The target is an ATPase from Pseudomonadaceae, or possibly one domain of it: MKAETFDYLLEWTSDLHTIIADCLEQAITPDTDQRSRWLMEYVAGHERDIARKVDQFRAQAGKAESRTWLYEHIGEDLPPRARWELSFVGKDFNEINEQLFELHGQLIEVYTSMTGRAAIPAAAELMRNMLALEQGETRRLAEQCGRLQDL

The starting design is a 71-residue minibinder: DLRLPPGMSYREKVEELRRYIIESIEELEKEGGDPDKIEALIELLEMLKENAGSGNILLLFMVIDFVAPIL

Co-folded model of the target and the binder:
């Protein structure tokens, strides 16, 4: 798999984390119970921090130009990114928790698959570093969600 | 074009996406398209094959988001 494809995966990953954060924030209403509000606010901030870390990995890989080239080369009217049907509206604390960990587990599976497909040592190292990042951030999330669970 | 209506099961979505990618590869080959694009599409097909039963909807979204800009 080409280095340009891995850079696009990192962009896609950063966008995913930003979208998760946006969807969490959009689901908070005056009727949201306090514990669920704390969870959603914490996780939204956490997801934005992950997006920033992913962008830092991309900058270290030096591939921001490859992202721009890909979009410009394909055309001006790119189809919208596939709508990730992510909604936290009307969900209780446990439902939000389950959905978040399902999403993160699926993302970890994506990076596990991509790590196995990286033939170039530098690409394999990049994918292992991303897998470690996603696994570590998921553990941090689990610790904080556990604390909120006890409230 | 690619159509994945909401009532489509995970496996049906995988099969539809595979068919779309295969057709896209064939079109690129006929037109003498960029071999790097063809290689990327082939890798996406292999990922779909390996994950045909996984239920991993994020992997599907990742593939869809890769296919559109490649073409």
């Amino acid at each position: 798999m080409k280095a340009e494809t891995f850079d696009y995966l990192l962009e896609w990953t950063s966008d995913l984390h930003t979208i998760i954060a946006d969807c969490l924030e959009q689901a908070i209403t005056p009727d949201t119970d306090q514990r669920s509000r704390w969870l959603m606010e914490y996780v939204a901030g956490h997801e934005r921090d992950i997006a920033r870390k992913v962008d830092q990995f991309r900058a270290q890989a030096g591939k921001a130009e490859s992202r721009t080239w890909l979009y410009e080369h394909i055309g001006e009217d790119l189809p919208p990114r596939a709508r990730w049907e992510l909604s936290f509206v009307g969900k209780d604390f446990n439902e939000i928790n389950e959905q978040l960990f399902e999403l993160h587990g699926q993302l970890i599976e994506v990076y596990t698959s991509m790590t196995g497909r990286a033939a170039i040592p530098a690409a394999a190292e990049l994918m292992r570093n991303m897998l470690a990042l996603e696994q570590g951030e998921t553990r941090r999330l689990a610790e904080q969600c556990g604390r909120l669970q006890d409230l | 074009d690619l159509r994945l209506p909401p009532g489509m099961s995970y496996r049906e979505k995988v099969e539809e996406l595979r068919r779309y990618i295969i057709e896209s590869i064939e079109e690129l080959e006929k037109e003498g398209g960029d071999p790097d694009k063809i290689e990327a599409l082939i890798e996406l097909l292999e990922m779909l094959k390996e994950n045909a039963g996984s239920g991993n909807i994020l992997l599907l979204f990742m593939v869809i988001d890769f296919v559109a800009p490649i073409l």

The site is a mostly helical surface, with a hydrophobic stretch formed by target Y8, L9, W12, L16, L103, L107 and V110. The binder lays its third helix along this stretch, while its second helix offers acidic side chains to target K2 and R117. Every structure and binding outcome here is computed, and none is measured. Each design mutates the parent sequence, meaning the best one so far.

What does N56S+D65F do to affinity? Binder N56, in a loop, hydrogen-bonds to target E109 and the backbone of Q106, while D65, on the third helix, bonds to target W12 and, through its backbone, to Y8. Predicted affinity falls sharply, and no reliable complex emerges. Serine may be too short and phenylalanine cannot replace a carboxylate's bonds, but the pair does not tell us which matters more.

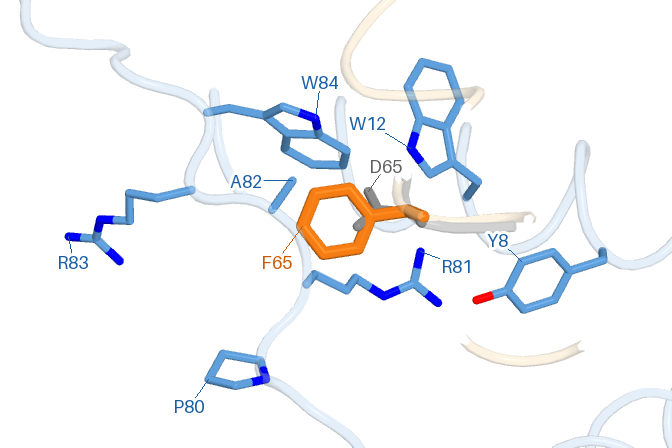
D65F on the parent's pose near target Y8, W12, R81 and W84, with the old side chain gray, the new one orange and the target blue. In every panel, a dashed line is a polar contact in that particular model; the text goes by what most predictions agree on, which may be fewer bonds.

Is the interaction likely to be reinforced by E46D? Binder E46, on the second helix, only grazes target R117. No, it is predicted to stay much as it is, and we keep the parent. The shorter aspartate also grazes R117 and retains the charge, so little seems to change.

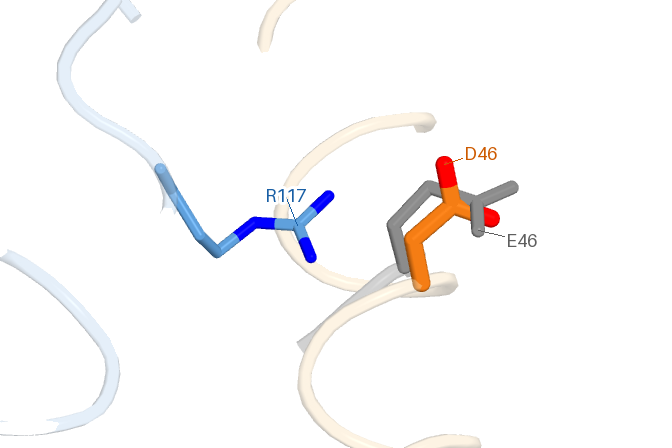
E46D beside target R117.

Compared with the parent sequence, does F66W improve binding? Binder F66, on the third helix, rests against target T5, Y8 and L9. No, modelled binding declines. Tryptophan keeps T5 and Y8 and reaches M1 and M114, but leaves L9, suggesting that the larger ring sits less well in this space.

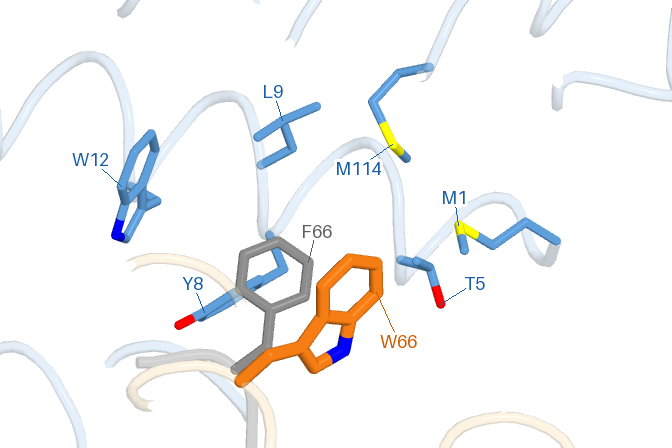
F66W among target M1, T5, Y8, L9 and M114.

Does I57E make this a weaker binder? I57, at the start of the binder's third helix, hardly meets target Q106. Yes, it is predicted to be weaker. Glutamate makes no more contact, the pose shifts, and binder L58 loses target L103. A charge beside this hydrophobic patch may disturb how the helix settles.

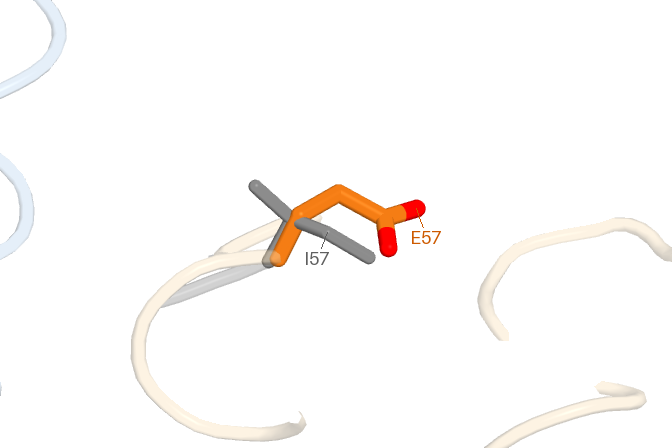
I57E with the old binder laid onto the new pose and no target residue near enough to draw.

Should we prioritize E43R when choosing binders to make? E43, on the binder's second helix, touches target M1 and forms a salt bridge with R117. No, predicted binding falls steeply, and the binder finds no dependable placement. Reversing the charge probably turns attraction into repulsion near target R117 and K2.

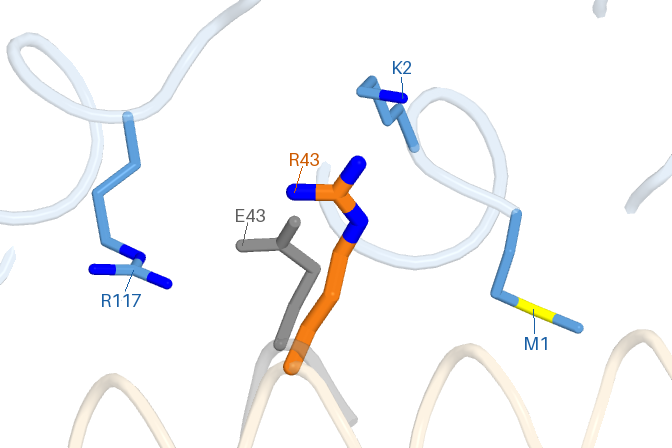
E43R near target M1, K2 and R117.

How does L58I affect affinity? L58, on the binder's third helix, nestles against target L16, L103, Q106 and L107. Computed affinity increases, and this becomes the parent sequence. Isoleucine keeps all those partners and adds W12, while the backbone of binder I57 gains a hydrogen bond to target Q106. Moving the branch closer to the backbone seems to improve the fit without adding bulk.

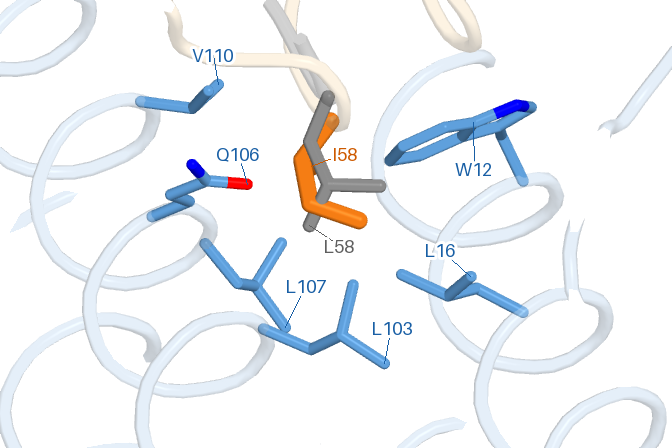
L58I among target W12, L16, L103, Q106 and L107.

Is M62I likely to reinforce the interaction? Binder M62, midway along the third helix, lies against target L9 and W12. No, it is predicted to undermine it badly. Isoleucine keeps both contacts, adds target V110 and makes a backbone bond to Y8. Elsewhere, however, binder D36 loses its packing on target K2, E43 its salt bridge to R117, and D65 a hydrogen bond to W84. Early branching at this position may force the whole binder to sit differently.

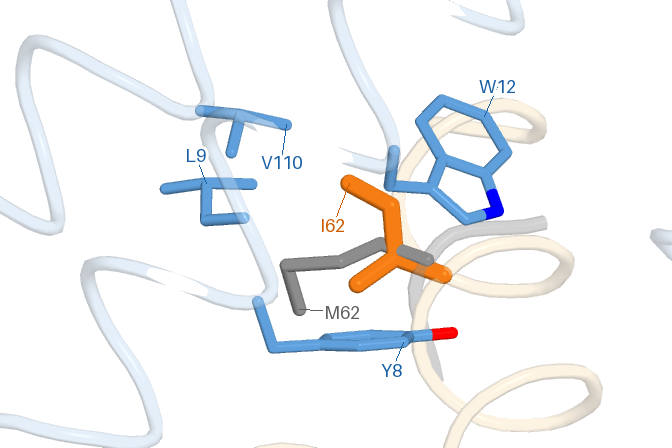
M62I with target Y8, L9, W12 and V110.

Does D65L bind better than the parent sequence? Binder D65 now packs against and hydrogen-bonds to both target W12 and W84, with its backbone bonded to Y8. No, predicted binding declines drastically, leaving no trustworthy pose. Leucine is similar in shape to aspartate but cannot accept hydrogen bonds from the tryptophan rings. Those bonds therefore look important, and their loss could also account for N56S+D65F.

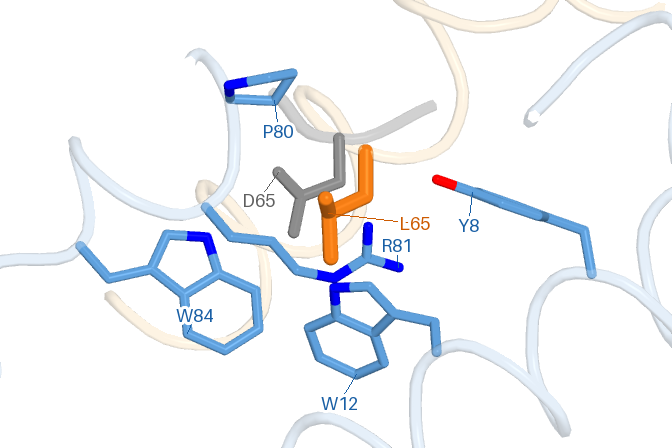
D65L on the parent's pose near target Y8, W12, R81 and W84.

Does P69L weaken the binder? P69, at the end of the binder's third helix, currently touches target L70 and I74. No, modelled binding is about unchanged, and the parent stays. Leucine meets target Y8, I74 and P79, but binder D65 loses its hold on W84 and its backbone bond to Y8. The gains and losses may cancel.

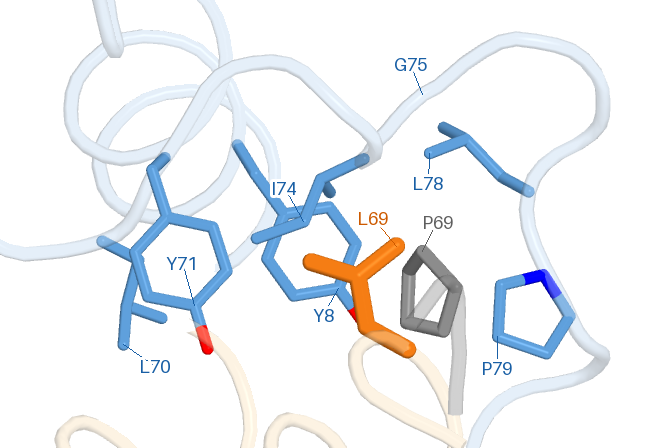
P69L near target Y8, L70, I74 and P79.

Should M62F be a priority? We are again replacing the binder methionine that lies on target L9 and W12. Yes, predicted binding rises, and F62 joins I58 in the parent sequence. The ring keeps both contacts and adds target Y8, although binder F66 loses target L9 and binder P69 loses target L70. A flat ring that branches farther out than isoleucine plausibly suits this aromatic surface.

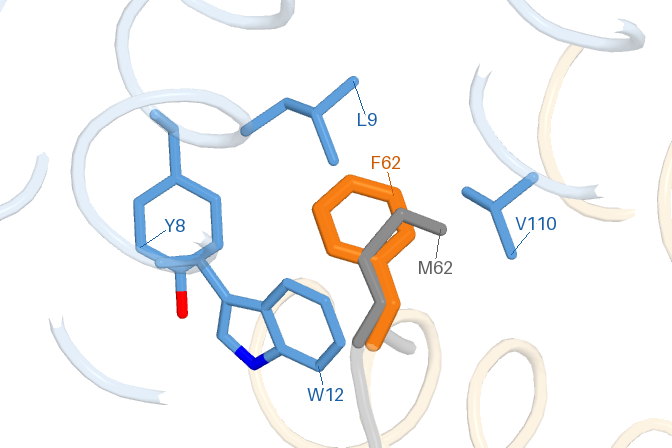
M62F with target Y8, L9, W12 and V110.

What is the effect of A40E+N51F on affinity? Both sit on the binder's second helix, where A40 barely reaches target T5 and N51 barely reaches S113. Predicted affinity increases, and both mutations are carried forward. E40 packs against target M1, K2 and W69 and hydrogen-bonds to T5 and the K2 backbone, while F51 covers target E109 and S113. Binder M47, E50 and I58 also gain contacts with target M1, S113 and V110, respectively. The helix seems better anchored at both ends, though this design alone cannot divide the credit.

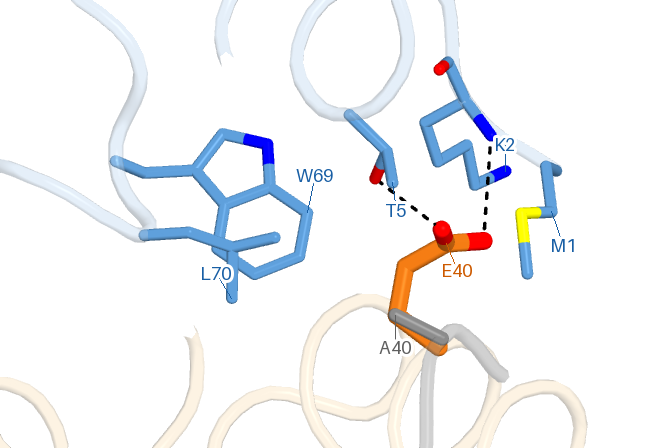
A40E among target M1, K2, T5 and W69.

Is the interaction likely to be reinforced by E40A? This restores alanine in place of the binder glutamate bonded to target K2 and T5, while keeping F51. No, the prediction is that it weakens. Alanine makes no lasting contact, and although binder I57 gains target L103, D36 loses K2, M47 loses M1 and I58 loses V110. So E40 appears to contribute in its own right, probably by fastening the start of the target chain.

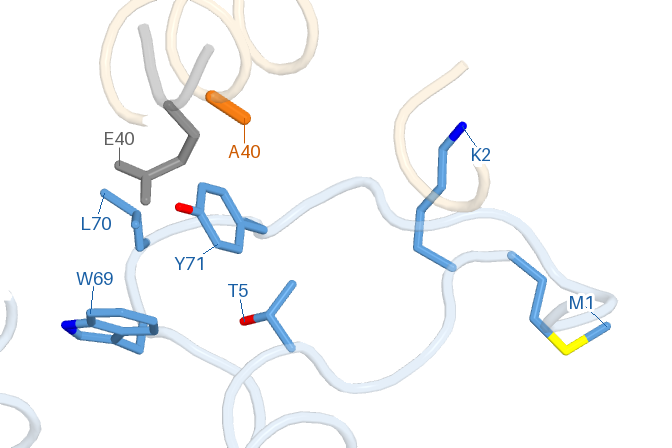
E40A near target M1, K2, T5 and W69.

Does E46D+I57P improve on the parent sequence? Binder E46 still skims target R117, and the I57 backbone hydrogen-bonds to target Q106. No, computed binding is far poorer, with no convincing complex. Since E46D was neutral in an earlier parent, suspicion falls on proline, which lacks a backbone NH and could distort the start of the helix. It was not tried alone, however.

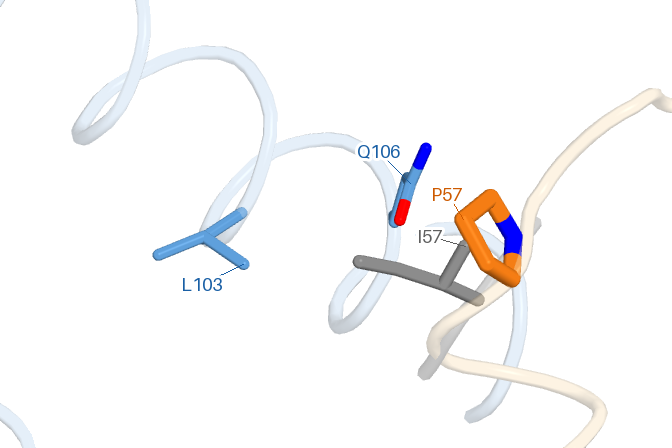
I57P on the parent's pose near target L103 and Q106.

Does E46Q make the binder weaker? Binder E46 has only that glancing contact with target R117. Yes, modelled binding is weaker. Glutamine remains just as marginal, while binder E40 loses target W69 and I58 loses V110. As aspartate was tolerated, the negative charge may help near R117 even without close contact.

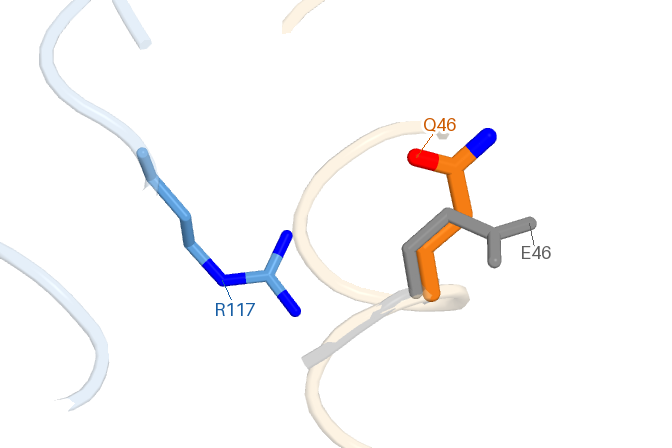
E46Q beside target R117.

Should we prioritize P69H? In the present parent, binder P69 leans on target H73 and I74. Yes, binding is predicted to rise, and H69 enters the parent sequence. Histidine packs against target Y8 and H73, although binder E40 loses target W69. Leucine also reached Y8 without benefit, so the advantage may lie in setting a polar ring among other rings.

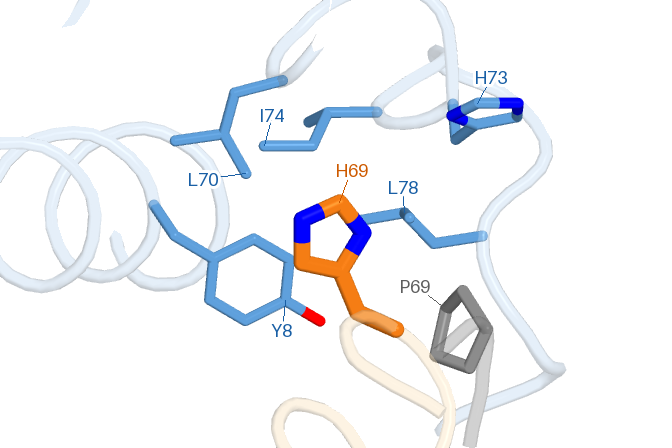
P69H near target Y8, L70, H73 and I74.

How does affinity respond to E40I+F62R? Binder E40 holds target M1, K2 and T5, and F62 lies on target Y8, L9 and W12. Predicted affinity drops severely, and no pose can be trusted. Isoleucine cannot make glutamate's side-chain hydrogen bonds, and arginine brings a charge into the hydrophobic stretch. Either or both could be responsible.

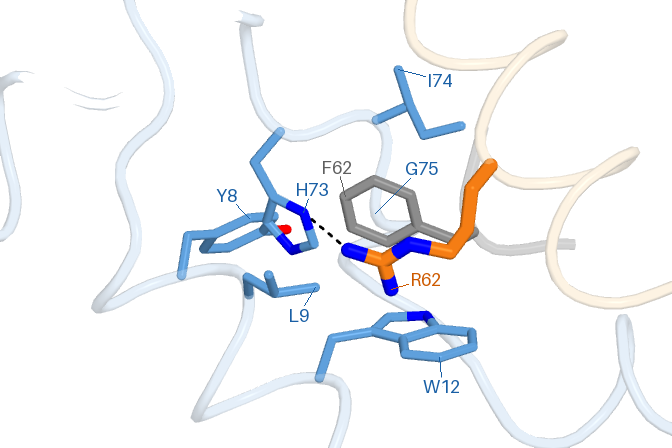
F62R near target Y8, L9, W12 and H73.

Is F62Q likely to reinforce the interaction? Here only the binder ring resting on target Y8, L9 and W12 is replaced. No, the interaction is predicted to be greatly undermined, again without a dependable pose. Glutamine is about as long as the original methionine but polar, which suggests that this position needs hydrophobicity as well as a suitable shape.

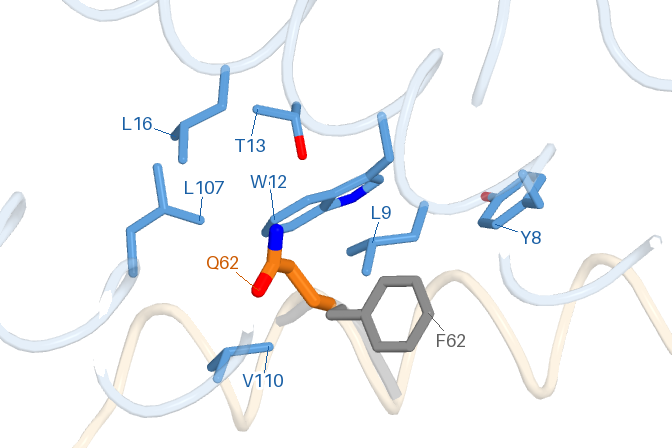
F62Q on the parent's pose among target Y8, L9, W12, L16 and V110.

The best design carries A40E+N51F+L58I+F62 and H69, the last two from M62F and P69H, and is predicted to bind far better than the start, with a confidently modelled interface: DLRLPPGMSYREKVEELRRYIIESIEELEKEGGDPDKIEELIELLEMLKEFAGSGNIILLFFVIDFVAHIL

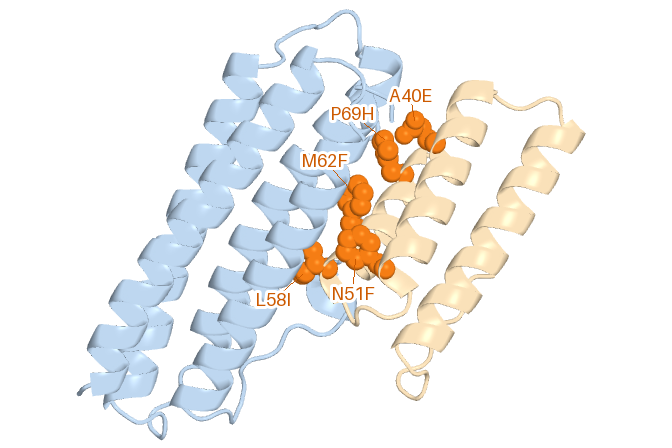
The final complex, with the target pale blue, the binder pale orange and the side chains that differ from the start as orange spheres.

What, then, does this target want? The predictions favor a closely fitted hydrophobic core on the binder's third helix: isoleucine at 58 against target W12, L16, L103 and L107, phenylalanine at 62 against Y8, L9 and W12, and phenylalanine rather than tryptophan at 66. Beside that core, they favor aspartate at 65 to hydrogen-bond with target W12, and histidine at 69 against Y8 and H73.

On the binder's second helix they favor acidic side chains, with E40 bonding to target K2 and T5 and negative charges at 43 and 46 near R117. Binder D36 and E50 supply salt bridges, and F51 and N56 meet the target around E109, though none of these was tested alone. The changes to avoid, on these predictions, are a positive charge at 43, loss of charge at 46, glutamate or probably proline at 57, a polar or early-branching side chain at 62, and a hydrophobic one at 65.